Nanobody variants against Secreted protein

The target, Secreted protein (possibly one domain of it): MTARPLLLIDVDGPLNPYAAPPHRRPDGYQTHRTRPSGWDQPWQKPLRVWLNPAHGPALLALPFDLVWCTTWACEANEWIGPHIGLPELPVIEWPEDARQQRPGGVFWKTEHVVKWAAGRPFAWIDDDFTDADREFVSASHDGPALLHFVSPRLGLLPADFDTLAVWAATNKEM

The starting nanobody binder, numbered sequentially along the chain: QVQLVESGGGLVQAGGSLRLSCAASGSLASAKIVGWYRQAPGKQRELVAAIFDKRPPDYADSVKGRFTLSRDNAKNTVYLQMNSLKPEDTAVYYCNVKRSGEYWGQGTQVTVSS

The predicted pose of the binder on its target:
């Protein structure tokens, strides 16, 4: 075994359950108010995120190299990671002219993820992909991949960490 | 580069409705922020409505309940449905997209007569 598989992490959905009822913060979550670039004017209400501080340690305990795979881009390291105990992580940068979604419902990130991973084994947690994306990855990625859906109403649950851990163990060569 | 083209503006009586459209040449699904701003003569440009990533839209207090921002990522288009229009809504309306860079349309005039 030479390199750990990647874990590609979206913020909104897996870490921030943005679709949860807005007046009922889920148990274990804390409220943070952010002013990322483009949402930082004094008259503008800060952008609310709900984050669970247990998630950072749980992610770090998994046998993955963690990577931000999010529209927050490098600002995930400023506004998100510190609140959940994550160190600075590598970030997938999106092309300025990112393509529209492909025919057949393939999510816009998916092609770029495959290119970035470049055959390295990866798991990806997000709330926006479907079986169309799994088929695209199967056809175009030369290594193992797990596209693991996380509900944007719930965020990461203990069973999700179990699934990721099992996948990592199965794809770890000895 | 993203090019943005607004349409749907015009002259309307108070109490009427208009729907603005913004067609984008690049992917809106990958945008960090998508929104509408407006600028009345002699005033500063102000936020009307915006979406951060995939969250529900946020609205200026002056338009809340009357305007609805939506987008169709398949058509790469952002919409602003404007109902119960008032003379105070008269302005040039601009589509705005933020990714790594910031992009603006040329604007579309909305004029609400009393």
């Amino acid at each position: 075994m030479t390199a750990r598989p990647l874990l590609l992490i979206d913020v909104d959905g897996p870490l921030n359950p943005y679709a949860a009822p807005p007046h009922r913060r889920p148990d274990g979550y804390q409220t943070h108010r952010t002013r990322p670039s483009g949402w930082d004017q004094p008259w503008q209400k800060p952008l609310r995120v709900w984050l669970n501080p247990a998630h950072g340690p749980a992610l770090l305990a998994l046998p993955f190299d963690l990577v931000w795979c999010t529209t927050w881009a490098c600002e995930a390291n400023e506004w998100i990671g510190p609140h959940i105990g994550l160190p600075e992580l590598p970030v997938i940068e999106w092309p300025e002219d990112a393509r529209q979604q492909r025919p057949g419902g393939v999510f816009w990130k998916t092609e770029h993820v495959v290119k970035w991973a470049a055959g390295r084994p990866f798991a990806w947690i997000d709330d926006d992909f479907t079986d169309a994306d799994r088929e695209f990855v199967s056809a175009s990625h030369d290594g193992p991949a797990l596209l693991h859906f996380v509900s944007p109403r719930l965020g990461l649950l203990p069973a999700d960490f179990d699934t990721l851990a099992v996948w990592a163990a199965t794809n770890k060569e000895m | 580069q993203v090019q943005l083209v607004e349409s749907g503006g015009g002259l309307v009586q108070a109490g009427g409705s208009l729907r603005l459209s913004c067609a984008a040449s690049g992917s809106l699904a990958s945008a960090k922020i998508v929104g509408w701003y407006r600028q009345a003569p002699g005033k500063q440009r102000e936020l009307v409505a915006a979406i951060f990533d995939k969250r529900p839209p946020d609205y200026a207090d002056s338009v809340k309940g009357r305007f609805t921002l939506s987008r169709d990522n398949a058509k790469n288009t952002v919409y602003l449905q404007m109902n119960s229009l008032k003379p105070e809504d008269t302005a040039v309306y601009y589509c705005n997209v933020k990714r790594s860079g910031e992009y603006w349309g040329q604007g579309t005039q909305v004029t609400v007569s009393s």

All structures and outcomes here were computed, not measured, and changes in binding reflect a model's assessment of each variant's predicted interface.

The first variant changed the binder's serine 30 to leucine and lysine 54 to leucine, and ranked far lower than the starting design, the initial incumbent. In CDR1, Ser30 had rested against target Trp108. In CDR2, Lys54 had formed salt bridges with target Asp10, Asp126, Asp127 and Asp128. The variant could not be placed reliably on the target. Putting an uncharged side chain into that acidic cluster was the likelier cause, though neither substitution was tried alone.

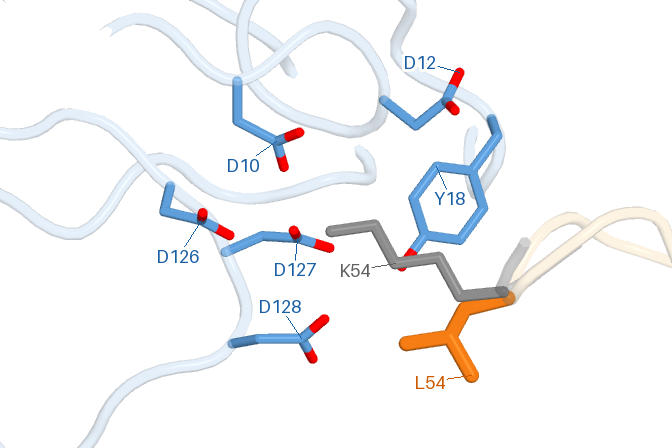
Lysine 54 to leucine beside target Asp10, Asp126, Asp127 and Asp128, with the old side chain gray, the new one orange and target residues blue. Here and below, any dashes link polar atoms that lie close in one sampled model; the description keeps to bonds found in a majority of the models.

Changing the binder's aspartate 53 to glutamine, in CDR2, was predicted to be harmful. Asp53 had hydrogen-bonded to target Thr71 while lying near the like charges of target Asp10 and Asp12. Glutamine kept the bond and removed the apparent repulsion, so the contacts did not explain the drop.

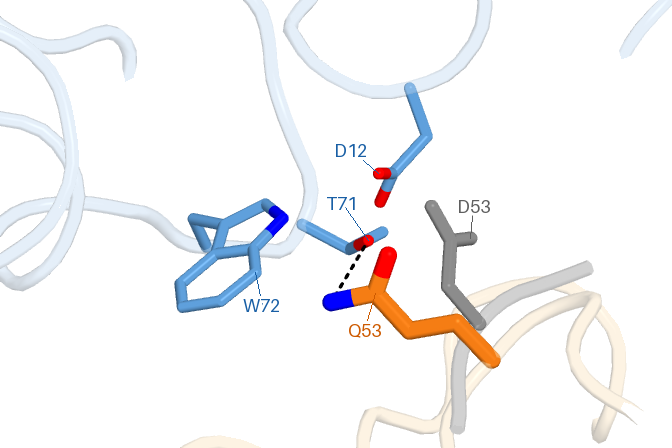
Aspartate 53 to glutamine, with target Asp12, Thr71 and Trp72.

A variant combining serine 27 to proline, isoleucine 33 to valine, phenylalanine 52 to tyrosine and lysine 54 to arginine ranked much lower. Its position on the target was uncertain. The binder's Ser27 had shared a backbone hydrogen bond with target Ala98, Ile33 had lain against target Gly38 and Trp39, and Phe52 had sat among target Pro36, Trp39, Leu47 and Trp72. Keeping a ring at 52 and a positive charge at 54 was not enough in this combination.

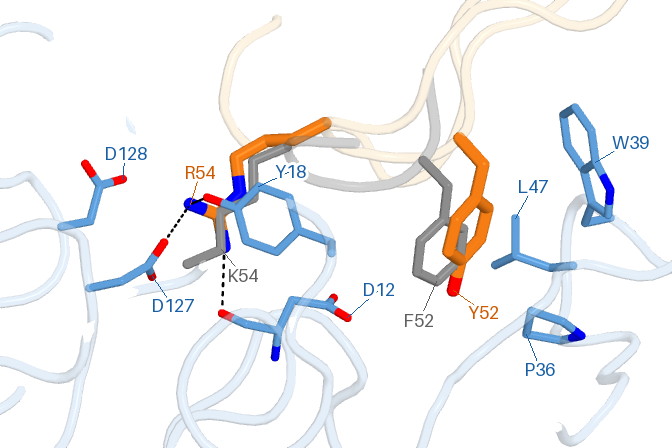
Lysine 54 to arginine and phenylalanine 52 to tyrosine, with target Trp39, Leu47, Asp127 and Asp128.

Arginine 55 to tyrosine, paired with arginine 99 to asparagine, ranked lower. In CDR2, Tyr55 traded a salt bridge with target Asp12 for hydrogen bonds to target Asp12 and Asn16. In CDR3, the binder's Arg99 had bonded to the backbone of target Pro95 and Glu96, whereas asparagine made no lasting contact. CDR1 also let go of target Trp108. The new contacts apparently did not make up for these losses.

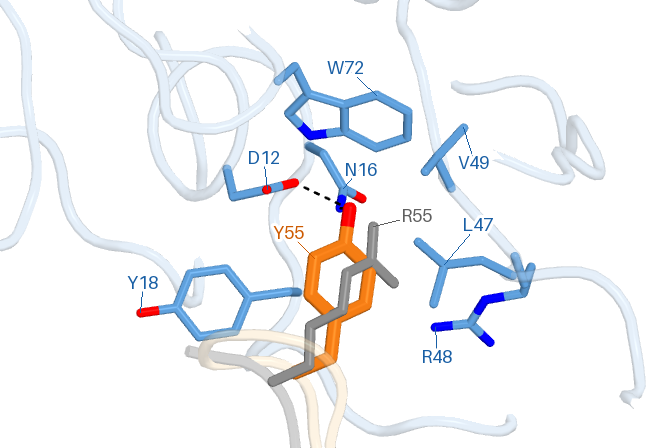
Arginine 55 to tyrosine, with target Asp12, Asn16, Leu47 and Val49.

Together, alanine 29 to valine, phenylalanine 52 to isoleucine, lysine 54 to tryptophan and serine 100 to asparagine were predicted to be very harmful. No dependable binding arrangement emerged. The binder's Ala29 had touched target Trp108, and Ser100 had hydrogen-bonded to target Glu96. A bulky, neutral tryptophan seemed a poor match for the aspartates around position 54, but the other substitutions may have contributed.

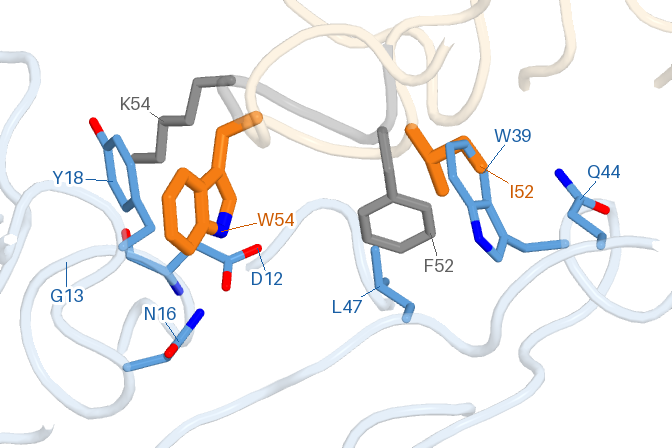
Lysine 54 to tryptophan and phenylalanine 52 to isoleucine, laid onto the earlier design's pose, with target Asp12, Tyr18, Trp39 and Leu47.

Arginine 55 to leucine with serine 100 to lysine ranked higher, and the variant became the incumbent. Leu55 gave up the salt bridge and packed against target Asp12, Tyr18 and Leu47, suggesting that this partly hydrophobic patch did not need a charge. Lys100 lay against target Glu96 in place of serine's hydrogen bond. The binder also gained salt bridges from Asp53 to target Arg99 and from Asp61 to target Lys45, and a contact from Pro56 to target Tyr18, while CDR1 lost its hold on target Trp108. The credit could not be divided between the substitutions.

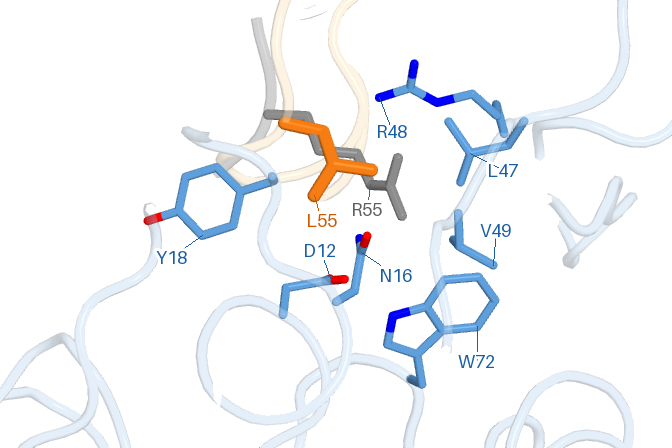
Arginine 55 to leucine, with target Asp12, Tyr18 and Leu47.

The binder's isoleucine 51 to phenylalanine, in CDR2, was predicted to be harmful. Both side chains only grazed target Trp39, so the contacts offered no explanation. The larger ring may have disturbed the nanobody's own packing.

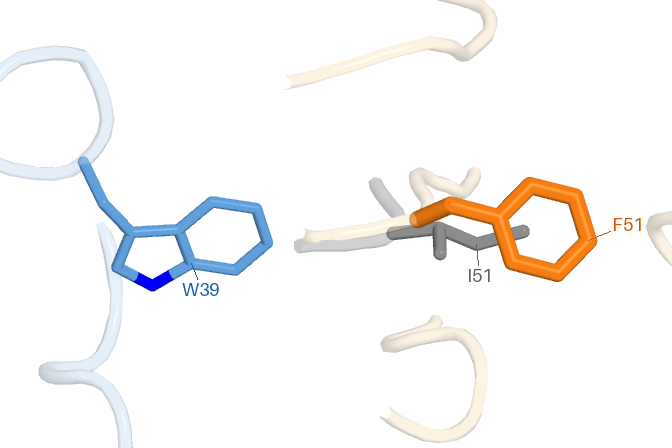
Isoleucine 51 to phenylalanine, with target Trp39.

Isoleucine 33 to threonine, leucine 55 to isoleucine, aspartate 58 to glycine and arginine 99 to tyrosine were jointly predicted to be helpful, and all were carried forward. Thr33 kept target Gly38 but lost Trp39, and Ile55 kept target Asp12 and Leu47 but lost Tyr18. Gly58 gave up packing on target Trp39 and a salt bridge with target Lys45. The gains lay elsewhere. The binder's Arg99 had no longer held a steady contact, whereas Tyr99 packed against target Arg99, as aromatic rings often do with arginine. The binder's Ser27 formed a backbone bond with that same arginine, and Ser30 returned to target Trp108. These gains plausibly outweighed the losses, which included Asp53's salt bridge.

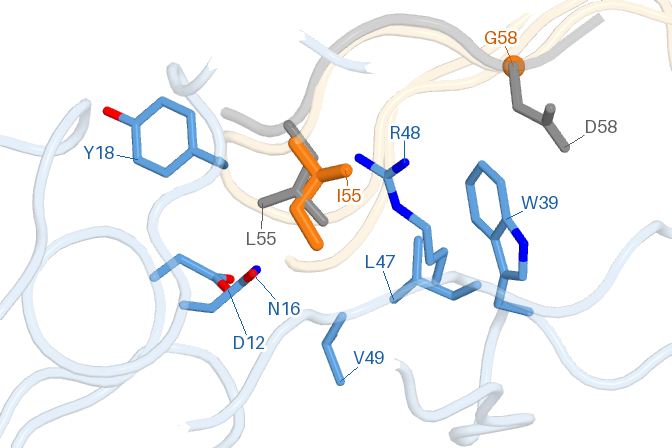
Leucine 55 to isoleucine and aspartate 58 to glycine, with target Asp12, Tyr18, Trp39 and Leu47.

With serine 30 to aspartate and tyrosine 103 to leucine, the binder ranked lower. Asp30 stayed against target Trp108 and gained a salt bridge with target Arg99, but lost serine's hydrogen bond to the backbone of target Ala98. In CDR3, Leu103 lost tyrosine's faint contact with target Glu96. Either substitution could have been responsible, and an added salt bridge did not ensure a better prediction.

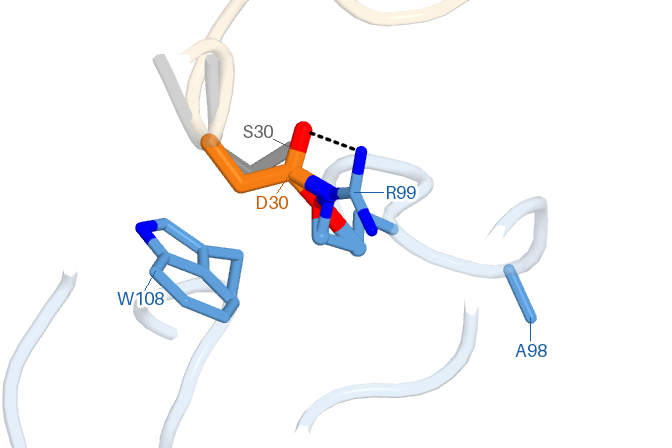
Serine 30 to aspartate, with target Ala98, Arg99 and Trp108.

Alanine 29 to leucine and lysine 32 to asparagine, both in CDR1, were together predicted to be strongly harmful. Lys32 had made a salt bridge with target Glu75 and a hydrogen bond to the backbone of target Ser37. The shorter, neutral asparagine bonded to the backbone of target Thr71 instead. Leu29 found no stable partner, and the binder's contacts from Ser27 to target Arg99 and Ser30 to target Trp108 disappeared, suggesting that the loop had been unseated.

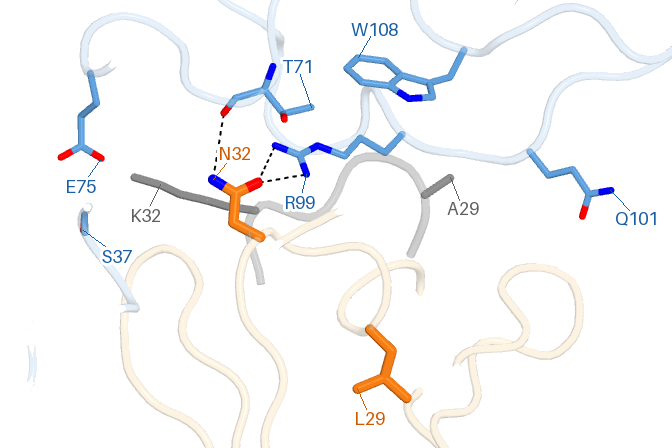
Lysine 32 to asparagine and alanine 29 to leucine, with target Ser37, Thr71, Glu75 and Trp108.

The single substitution of glycine 26 to leucine ranked higher and gave a new incumbent. Glycine had only brushed target Arg99, whereas leucine packed against target Glu96, Arg99 and Gln100. Such polar residues have nonpolar stems, which the new CDR1 side chain probably covered. The binder's Ser30 also gained a backbone bond to target Arg99, and its framework residue Asn76 reached target Gln101, although Asp53 stopped packing on target Thr71.

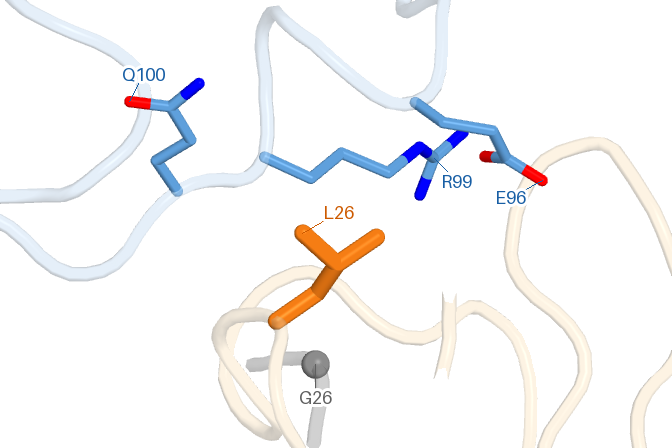
Glycine 26 to leucine, with target Glu96, Arg99 and Gln100.

Serine 27 to glycine plus proline 56 to tyrosine ranked far lower. Gly27 preserved the backbone bond with target Arg99 but lost the packing on target Gln101. Tyr56 exchanged proline's contact with target Tyr18 for a hydrogen bond to target Arg48. The binder's Lys32, Lys54 and Asn76 also lost contacts. Both substitutions allowed more backbone freedom, which may have loosened CDR1 and CDR2.

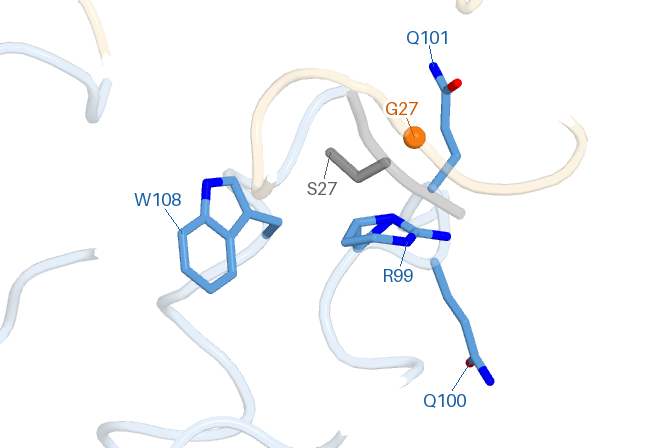
Serine 27 to glycine, with target Arg99, Gln100, Gln101 and Trp108.

Serine 30 to alanine was predicted to be harmless, ranking about level with the incumbent, which was retained. The binder's Ala30 made the same backbone bond to target Arg99 and the same packing on target Arg99 and Trp108. The serine hydroxyl therefore appeared dispensable.

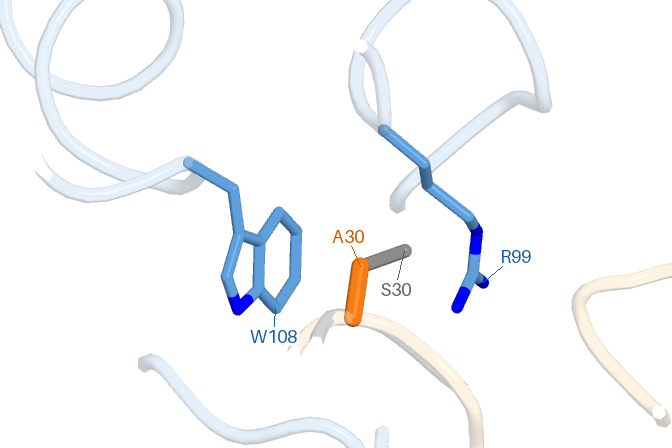
Serine 30 to alanine, with target Arg99 and Trp108.

A variant carrying serine 27 to glycine, phenylalanine 52 to leucine, aspartate 53 to asparagine and isoleucine 55 to tyrosine ranked well below the incumbent. Leu52 kept target Pro36 and Trp39 but no longer reached target Leu47 or Trp72. Tyr55 spread onto target Tyr18, Val49 and Trp72, and both it and Asn53 hydrogen-bonded to target Asp12. Meanwhile Gly27 lost target Gln101, and the binder's Ala29 and Ser30 lost their backbone bonds. The extra contacts in CDR2 seemingly could not offset the smaller side chain at 52 and the weakened CDR1.

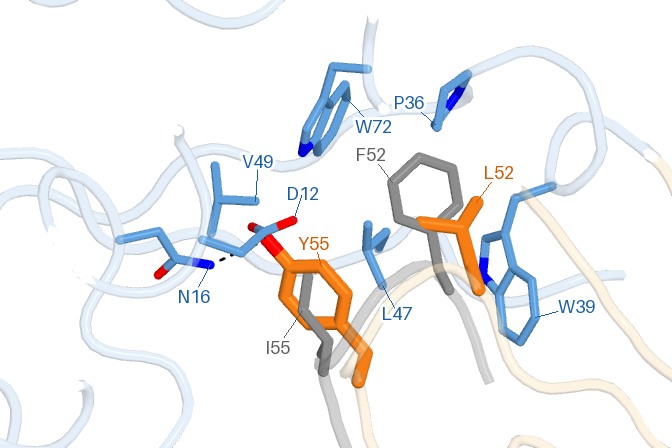
Isoleucine 55 to tyrosine and phenylalanine 52 to leucine, with target Asp12, Trp39, Leu47 and Trp72.

Alanine 29 to phenylalanine, isoleucine 55 to phenylalanine, lysine 100 to glycine and tyrosine 103 to glycine were predicted to be very harmful as a set. Phe55 added a contact with target Val49, but Phe29 lost the backbone bond to target Trp108. The glycines gave up CDR3 hydrogen bonds to target Glu96, and the binder's Leu26 slipped off target Glu96 and Arg99. Losing so much along that target loop was the likely cost.

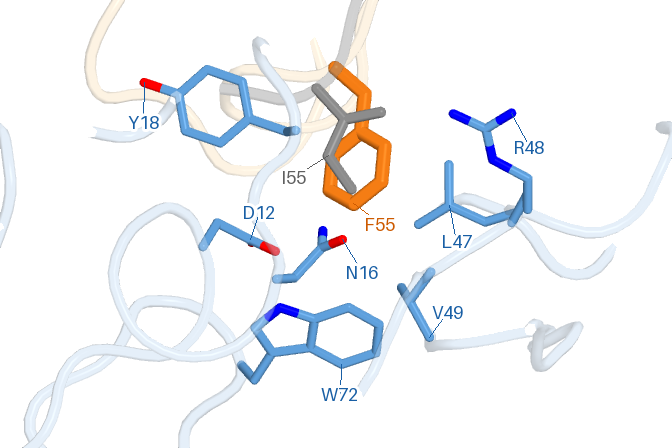
Isoleucine 55 to phenylalanine, with target Asp12, Leu47 and Val49.

Returning isoleucine 55 to leucine was predicted to be harmless, with no real change in rank, and the incumbent kept isoleucine. The binder's Leu55 gained a contact with target Tyr18 just as Pro56 lost one. The two aliphatic side chains seemed interchangeable here.

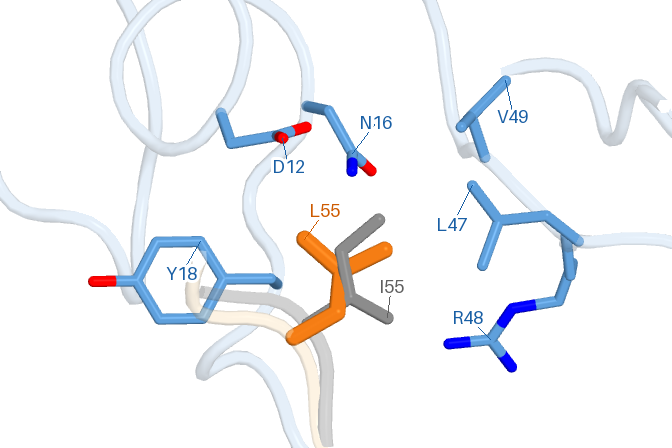
Isoleucine 55 to leucine, with target Asp12, Tyr18 and Leu47.

Combining serine 27 to tyrosine, serine 30 to threonine, alanine 50 to proline and phenylalanine 52 to methionine left the binder ranked far lower. The model found no convincing placement for it. The serines had held CDR1 against target Arg99, while Ala50 and Phe52 had packed on target Trp39. Proline may have distorted the strand leading into CDR2, and methionine lacked the flat ring, but no single cause could be identified.

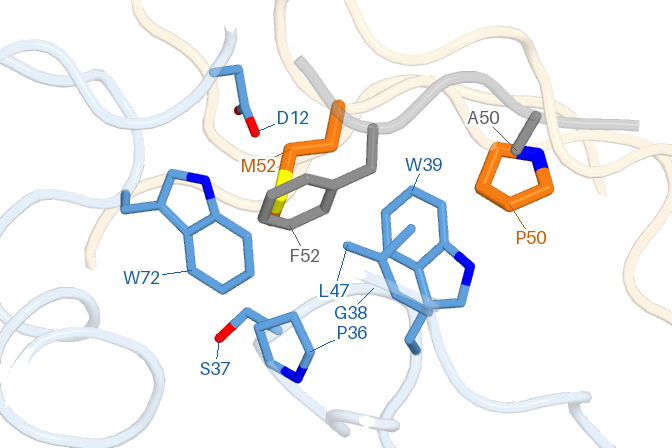
Phenylalanine 52 to methionine and alanine 50 to proline, with target Pro36, Trp39, Leu47 and Trp72.

The best design overall was the incumbent that introduced Leu26, which also carried Thr33, Ile55, Gly58, Tyr99 and Lys100. It ranked far higher than the starting design, and its interface was predicted with confidence.

Its sequence was: QVQLVESGGGLVQAGGSLRLSCAASLSLASAKTVGWYRQAPGKQRELVAAIFDKIPPGYADSVKGRFTLSRDNAKNTVYLQMNSLKPEDTAVYYCNVKYKGEYWGQGTQVTVSS

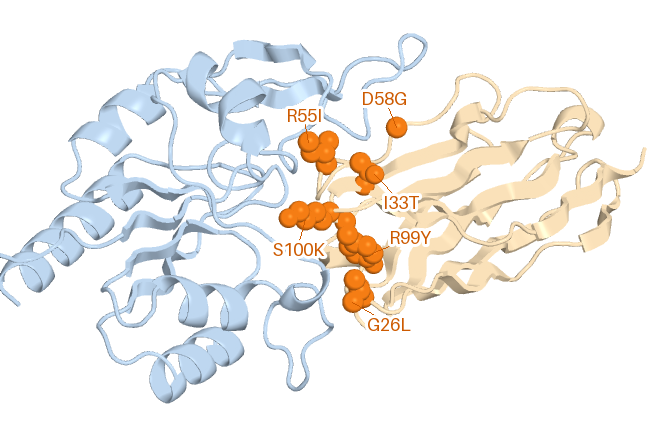
The whole final complex, with the target pale blue, the binder pale orange and side chains that differ from the start as orange spheres.

Taken together, the predictions favored a binder with Lys54 in the target's cluster of Asp10, Asp126, Asp127 and Asp128, Phe52 among target Pro36, Trp39, Leu47 and Trp72, and Lys32 beside target Glu75. Every variant replacing one of these ranked far lower, though always with other substitutions present. Binder position 55 suited leucine or isoleucine against target Asp12 and Leu47, and position 53 did better with aspartate than glutamine despite its acidic surroundings.

Along the target's loop from Glu96 to Trp108, the predictions favored leucine at binder position 26, the only gain traced to a single substitution. They also favored keeping Ser27, Ala29 and serine or alanine at 30, small residues whose backbones bonded to the target. In CDR3, Tyr99 lay against target Arg99, while Lys100 and Tyr103 held target Glu96. The changes to avoid, mostly judged from combined substitutions, were larger side chains at binder positions 29 and 30, rings at 51 and 55, and replacement of Ser27, Pro56 or Tyr103.